A tryptophan on a β-strand is the most distinctive residue of this site on a NUDIX hydrolase from Candidatus Saccharibacteria. The same strand carries several valines and an arginine, and a helix bearing an aspartate and a serine lies nearby.

The target sequence was: MPNRNKAIIRNDKNQILLLKNKDYWDIPVGRMDQGEDIEAALLRELNEEIGVDRVVGKQLWNVVRAVKQLSYGNMMTSLMLIVYRVRLPADQIPHSCEPGAVLNWVSYEEAANRLKNKYPDSFCQAVAYLS

The starting design, an 80-residue minibinder, was: MKRVRQDVLIAGAPATVYVELDDEDEDHFETSIDFSHPNPPNLTARELISASLKLFKTAAKDFQAKYGIEIDLSIFDDDQ

The two are predicted to dock like this:
């Protein structure tokens, strides 16, 4: 089953970094390679997606499993997300490494609103009330 | 919205497990575990995945009993 690391990246202004890729906003980061160690993959993925190679204050925050039945020919797509809270050291300036992708720092409430179409209701409420 | 909430311990750390189904999307079940408290579990990522799958399966069984809706529990069986 595919697993992915996600990082709630916070700054000192109570904002979260979101990434938009064409059609939707999401939390960095992307796909795990098969067989890759989950903990090591987080930093590699952050480097590949937003160009940083260090985080501080990494703390497990949430685990999400979404199950979606696909169209005709029915296939259950199951995805498990391991979500950490992190901050960036002052020398780690994020930028979009993917063509056409946009990074925005947004308030907790705005992040929750943008994530509603991909994340469970309880998760989005937890994002809105990050402290 | 249909929901089950279970307060549990994972390696001694409190967590809340959710199973949710939007009434407008009967085939889209979502599960999550929230660790919003000061003492995170002391588990490797692999141990966390294994424990999470067991907890999701248990909560999904409670969801089935509460709402009379079948969930394909095999999606929680193997973390390979």
């Amino acid at each position: 089953m595919p697993n992915r690391n996600k990082a709630i990246i916070r700054n000192d202004k109570n904002q979260i970094l979101l990434l938009k890729n064409k059609d939707y906003w999401d939390i960095p980061v992307g796909r795990m390679d098969q067989g890759e160690d989950i903990e090591a993959a987080l930093l590699r993925e952050l480097n590949e997606e937003i160009g940083v190679d260090r985080v501080v204050g990494k703390q497990l925050w949430n685990v999400v499993r979404a199950v979606k039945q696909l169209s005709y020919g029915n296939m259950m797509t199951s995805l498990m997300l391991i979500v950490y809270r992190v901050r960036l050291p002052a020398d780690q300036i994020p930028h979009s490494c993917e063509p056409g992708a946009v990074l925005n720092w947004v308030s907790y409430e705005e992040a929750a609103n943008r994530l509603k179409n991909k994340y469970p209701d309880s998760f989005c409420q937890a994002v809105a009330y990050l402290s | 919205m249909k929901r089950v909430r279970q307060d549990v311990l994972i390696a001694g750390a409190p967590a809340t497990v959710y199973v949710e189904l939007d009434d407008e999307d009967e085939d889209h079940f979502e599960t999550s575990i929230d660790f919003s408290h000061p003492n995170p579990p002391n588990l490797t990522a692999r141990e966390l995945i294994s424990a999470s799958l067991k907890l999701f399966k248990t909560a999904a069984k409670d969801f089935q009993a509460k709402y009379g809706i079948e969930i394909d529990l095999s999606i929680f069986d193997d973390d390979q």

All structures and effects described here came from computation, and none was measured by experiment.

At the start, the binder's third strand paired with the target's strand, joining Phe29, Thr31 and Ile33 to the target's Val67, Arg65 and Val63 through backbone hydrogen bonds. The binder's helix lay over the target's nonpolar Leu60, Val63, Met80 and Ile82, while its Arg3, Tyr18 and Glu20 met the target's Asp121 and Ser122.

The first design, S32Q, was predicted to be unfavorable for binding. Ser32, on the binder's pairing strand, had rested against the target's Val64 and hydrogen-bonded to Ser122. Glutamine kept a bond to Ser122 and reached Asn62 and Phe123, but the Val64 contact and the salt bridge from the binder's Arg3 to the target's Asp121 disappeared. The longer side chain may have disturbed the fit around it.

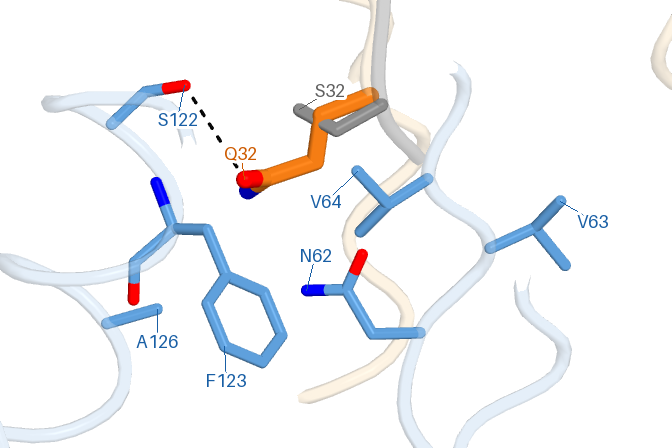
S32Q near the target's Asn62, Val64, Ser122 and Phe123, with the old side chain gray, the new one orange and target residues blue. These views use one predicted model apiece and draw its polar contacts as dashes; the discussion ignores those that don't recur across predictions.

Compared with the starting design, L43K was modelled as weaker. Neither leucine nor lysine at this loop position touched the target steadily, although the binder's nearby Pro41 lost contact with the target's Leu60. Any effect was probably indirect, through the shape of the loop.

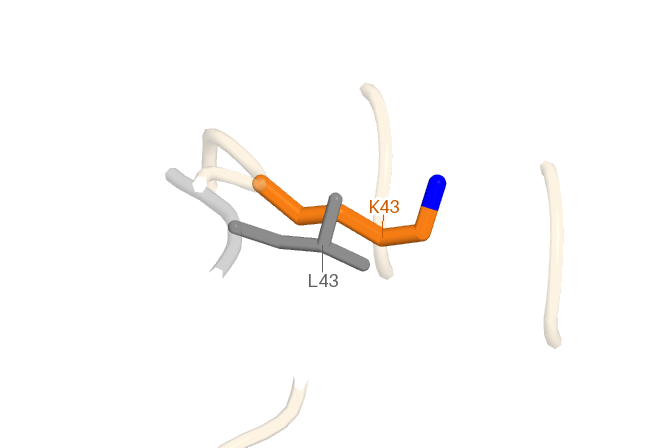
L43K, with no target residue close enough to be drawn.

Predicted binding strength for the variant combining S32Q and L48F was far lower than for the start. Leu48, on the binder's helix, had nestled among the target's Leu60, Val63 and Ile82. With both side chains enlarged, the binder could not be placed reliably, so there were no new contacts to interpret.

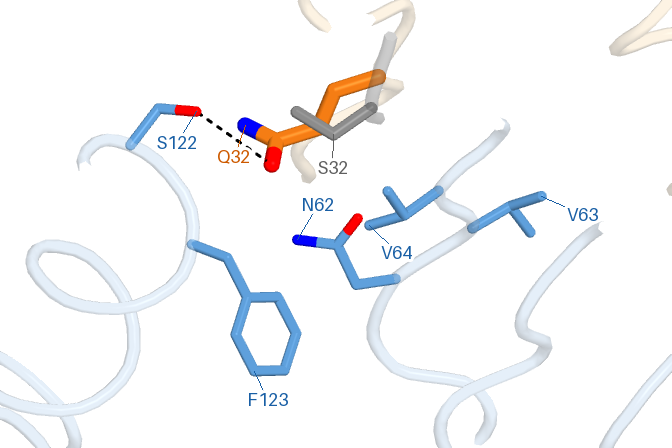
S32Q from the paired replacement, with the target's Asn62, Val63, Val64, Ser122 and Phe123.

Y18A greatly weakened predicted binding. The tyrosine, on the binder's second strand, had lain against the target's Ser122, and alanine made no lasting contact. The binder's Arg3 also lost the target's Asp121, and its Leu48 lost Ile82, suggesting that the ring helped seat more than its own corner of the interface.

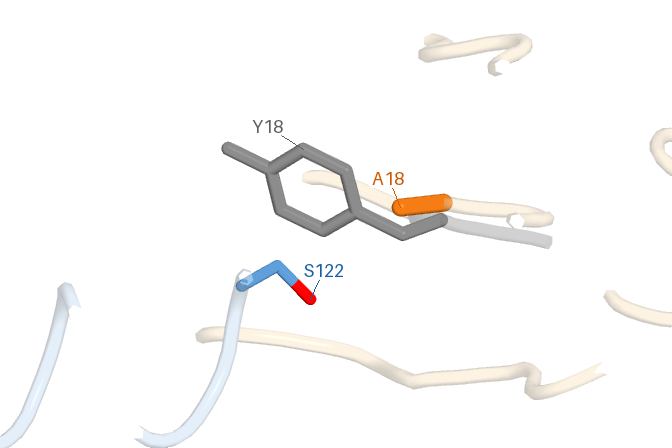
Y18A beside the target's Ser122.

When introduced into the starting binder, L48Y impaired modelled binding. Of leucine's three partners on the target, tyrosine kept Leu60 and gave up Val63 and Ile82. A flat ring tipped with a hydroxyl probably suited this aliphatic patch less well than a compact, branched side chain.

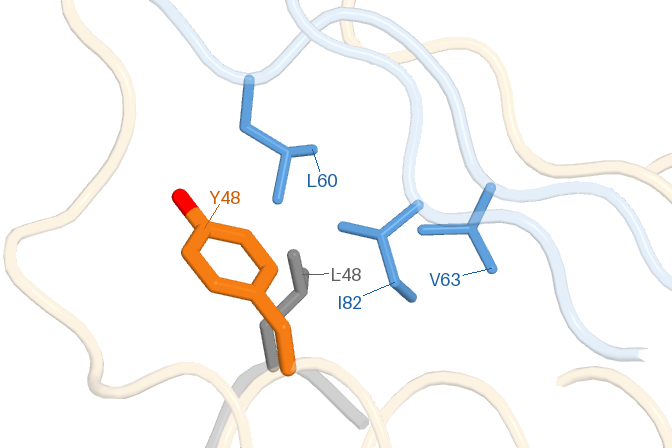
L48Y with the target's Leu60, Val63 and Ile82.

F56V, farther along the binder's helix, was also computed to be unfavorable. Phenylalanine had reached the target's Val63, whereas valine made no steady contact. The binder's Phe35 picked up Val63, but this apparently did not compensate for the shorter reach from the helix.

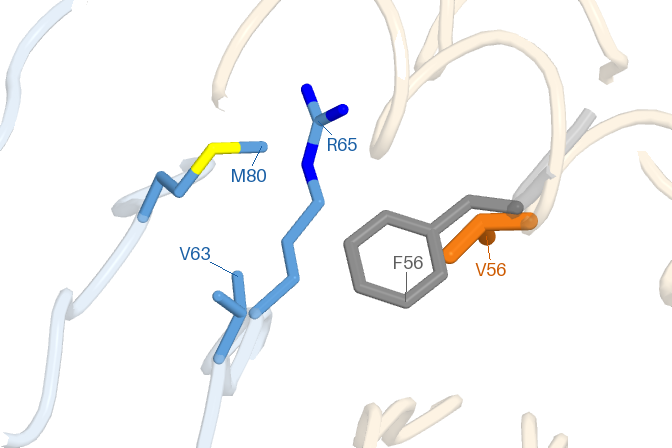
F56V with the target's Val63, Arg65 and Met80.

A design carrying T31V, S32L and S52L was predicted to be much weaker than the start. On the binder's strand, Thr31 and Ser32 had hydrogen-bonded to the target's Arg65 backbone and Ser122, respectively, while Ser52 on the helix only grazed Val63 and Met80. All three hydroxyls were removed, and no dependable binding arrangement emerged. The responsible replacement could not be singled out.

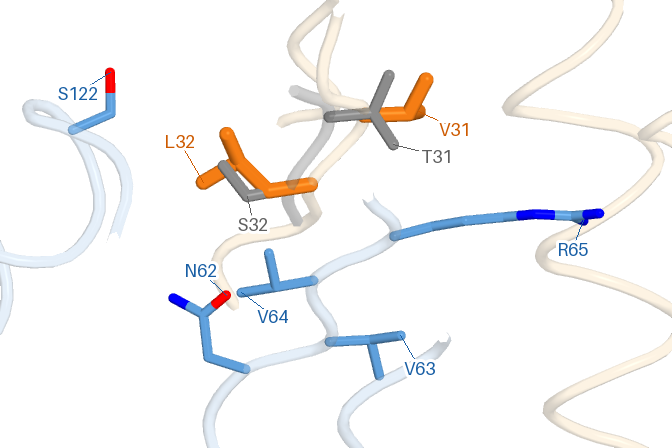
T31V and S32L with the target's strand from Asn62 to Arg65, and Ser122.

Binding strength for the F35L variant seemed higher in the prediction, making it the best design so far. In the loop after the pairing strand, leucine kept phenylalanine's contacts with the target's Leu60, Trp61 and Asn62, including the backbone bond to Trp61. The binder's Ser36 now touched Trp61 too, although its Pro41 and Leu48 lost some packing. The smaller residue may have let the loop settle more comfortably.

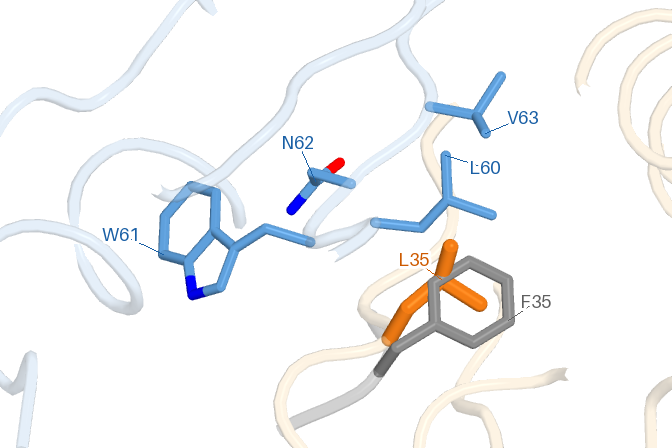
F35L with the target's Leu60, Trp61, Asn62 and Val63.

Added to F35L, A45N and F56W together strengthened predicted binding, and both were carried forward. On the binder's helix, Ala45 had touched the target's Ile38 and made a backbone bond to Glu39. Asn45 instead made its backbone bond to Asp37 and packed against Asp37 and Ile82. Trp56 covered the same target residues that Phe56 did in the F35L design, Val63, Arg65 and Met80, perhaps more fully. Either replacement, or both, could have supplied the gain.

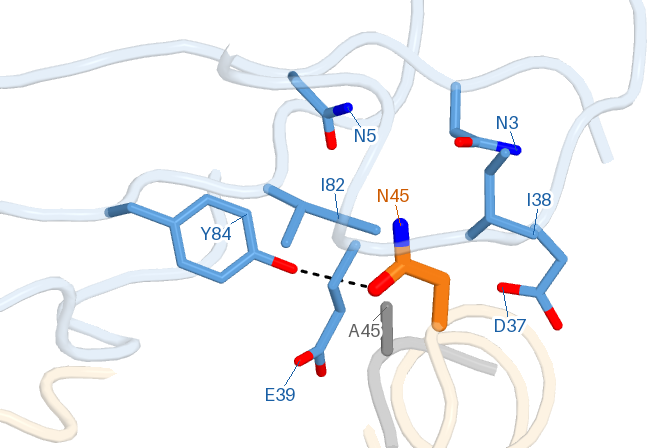
A45N with the target's Asp37, Ile38, Glu39 and Ile82.

When introduced together into this new best design, R3A, S32L and L43I severely impaired modelled binding. Alanine on the binder's first strand removed the salt bridge to the target's Asp121. Leu32 exchanged serine's hydrogen bond to the target's Ser122 for packing against Asn62, Val64, Ser122 and Phe123, and Ile43 merely brushed Ile38. Added nonpolar contact may have been poor compensation for the polar links, though the individual effects were not separated.

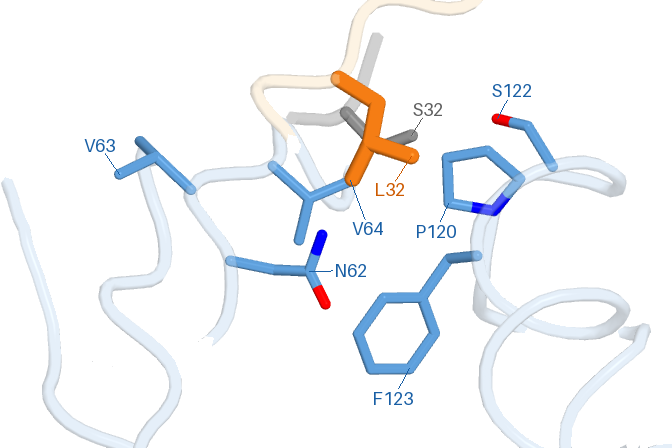
S32L with the target's Asn62, Val64, Pro120, Ser122 and Phe123.

D27F had essentially no predicted effect on binding and was not kept. The binder nevertheless shifted. Its residue 27 still touched the target's Gln69, but its backbone bond moved from Gln69 to Val67, and its Phe29 now paired with Arg65. Alternate side chains on a strand point the same way, so a two-residue slide can preserve much of the pairing geometry.

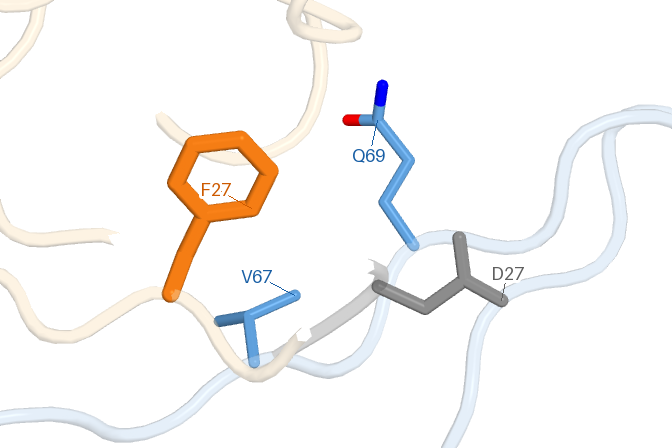
D27F with the target's Val67 and Gln69, the old binder overlaid on the new pose.

Against the best design so far, the combination of D27E, N45A and L48F was computed to be far weaker. Glu27 kept the backbone bond to the target's Gln69 but lost the packing there. Ala45 returned to the target's Ile38 and Glu39, giving up Asp37 and Ile82, while Phe48 added Asn62 to leucine's partners, Leu60 and Val63. These contacts did not reveal which change mattered most.

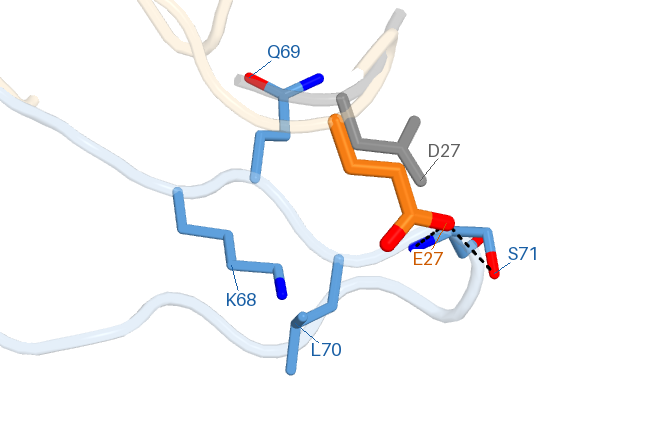
D27E with the target's Lys68, Gln69, Leu70 and Ser71.

Predicted binding strength for L48F alone was far lower than for the best design so far. The ring still touched the target's Leu60 and Val63, but the binder's Pro41 lost Leu60 and its Leu53 lost Met80. Extra bulk may have displaced the helix, a reading that also fitted tyrosine at this position. This replacement could have been enough to account for the losses in both combinations containing it.

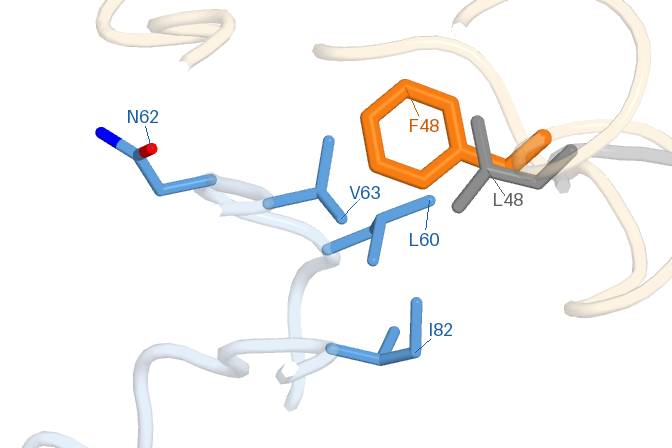
L48F with the target's Leu60, Asn62, Val63 and Ile82.

E30D with I49V left predicted binding about unchanged, and neither was kept. On the binder's strand, aspartate touched the target's Pro120 as glutamate had. On the helix, valine retained the target's Met1, Asn3 and Met80 but no longer reached Ile82. These conservative shortenings appeared to be tolerated together.

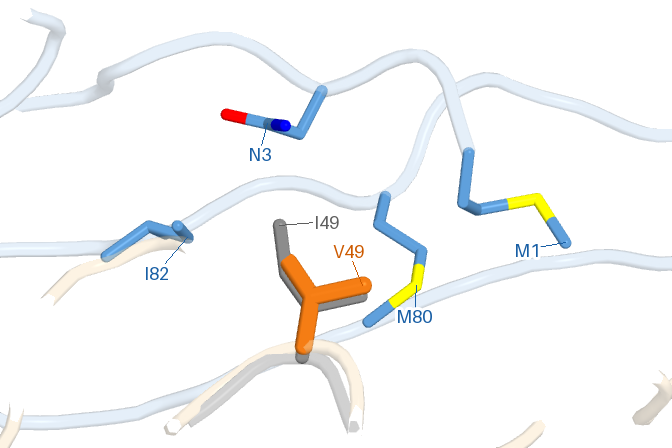
I49V with the target's Met1, Asn3, Met80 and Ile82.

When introduced by itself, H28W had no appreciable effect on modelled binding and was set aside. Histidine on the pairing strand had touched the target's Lys68, and tryptophan spread onto Ala66 and Val67 as well. Broader contact alone brought no evident advantage.

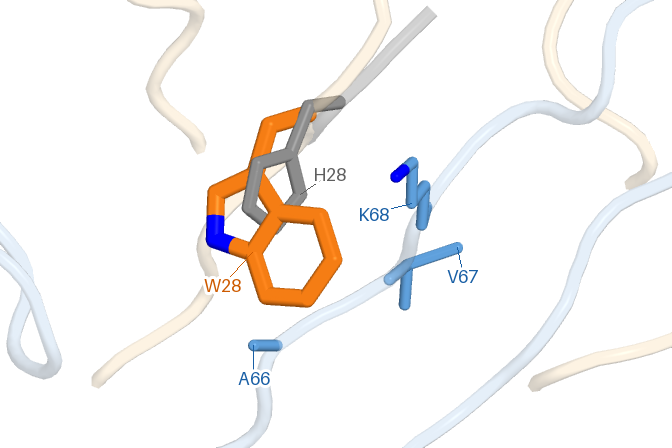
H28W with the target's Ala66, Val67 and Lys68.

T31Y was likewise predicted to be neutral and was not retained. Tyrosine preserved the backbone pairing with the target's Arg65 and traded threonine's additional hydrogen bond for packing on that residue. The binder's Asp27 and Phe29 lost their backbone bonds to the target, so gains and losses may have cancelled.

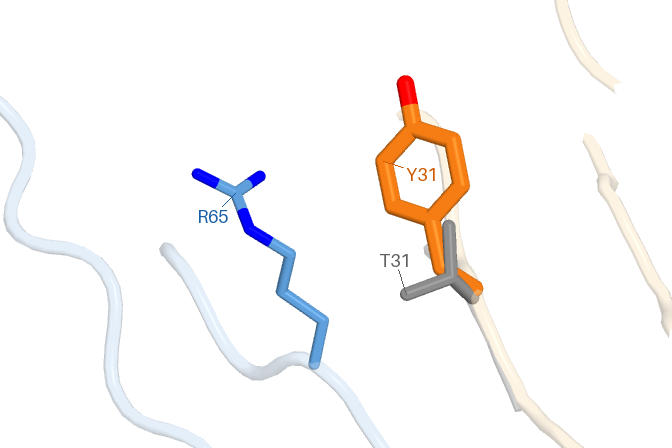
T31Y beside the target's Arg65.

A design with D27L, H28W and L53N was modelled as stronger than the best design so far and took its place. The binder's strand slid along the target: Leu27 paired with Val67 and touched Met75, where aspartate had engaged Gln69, and Phe29 paired with Arg65. Residue 28 left the target's Lys68 for Val64, Ala66 and Pro120, a nonpolar surface suited to tryptophan. On the helix, Asn53 hydrogen-bonded to the target's Arg65, replacing leucine's packing on Met1 and Met80. H28W alone and the slide seen with D27F had each been neutral, so the gain probably involved the other replacements or cooperation among the three.

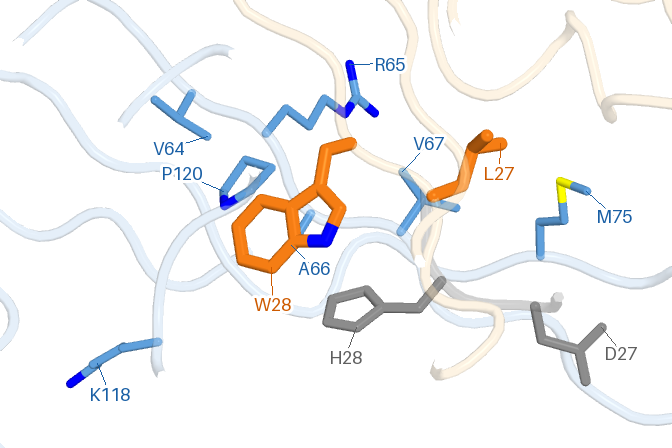
D27L and H28W with the target's Val64, Ala66, Val67, Met75 and Pro120, the old binder overlaid on the new pose.

Predicted binding strength for the L35D variant was lower than for that design. In the shifted arrangement, the binder's Leu35 had lain against the target's Gln59, Trp61 and Arg85. Aspartate formed a salt bridge with Arg85 but left the other two, and the binder's Ser32 lost its hydrogen bonds to Trp61 and Asn62. The charge pair apparently could not replace nonpolar cover on the tryptophan.

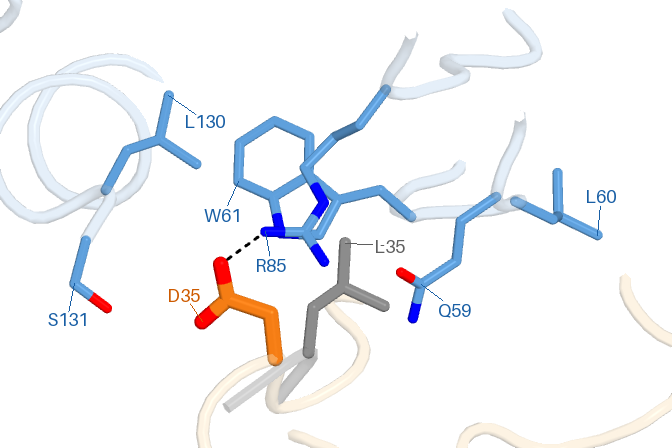
L35D with the target's Gln59, Trp61 and Arg85.

The best design overall carried D27L, H28W, F35L, A45N, L53N and F56W, and was predicted to bind far better than the start, with a confidently modelled interface.

Its sequence was: MKRVRQDVLIAGAPATVYVELDDEDELWFETSIDLSHPNPPNLTNRELISASNKLWKTAAKDFQAKYGIEIDLSIFDDDQ

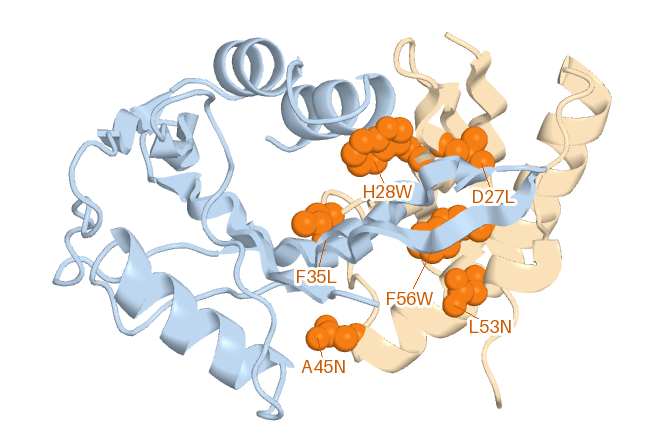
The whole final complex, with the target pale blue, the binder pale orange and side chains that differ from the start as orange spheres.

Taken together, the predictions favored a binder strand paired along the target from Trp61 to Val67, using the backbone of binder positions 27, 29, 31 and 33. Beside the target's Trp61, they preferred leucine at binder position 35 to phenylalanine or aspartate. Over the target's nonpolar patch, they favored compact leucine at position 48 and a large aromatic residue at 56. Leu27, Trp28, Asn45 and Asn53 belonged to the best design, but each entered as part of a group, as did Trp56.

Near the target's Asp121 and Ser122, the predictions favored keeping the binder's Tyr18 and a small, polar Ser32, with Arg3 supplying a complementary charge. They disfavored rings at position 48, larger residues at 32, lysine at 43, small side chains at 18 or 56, and a negative charge at 35 in place of packing on the tryptophan.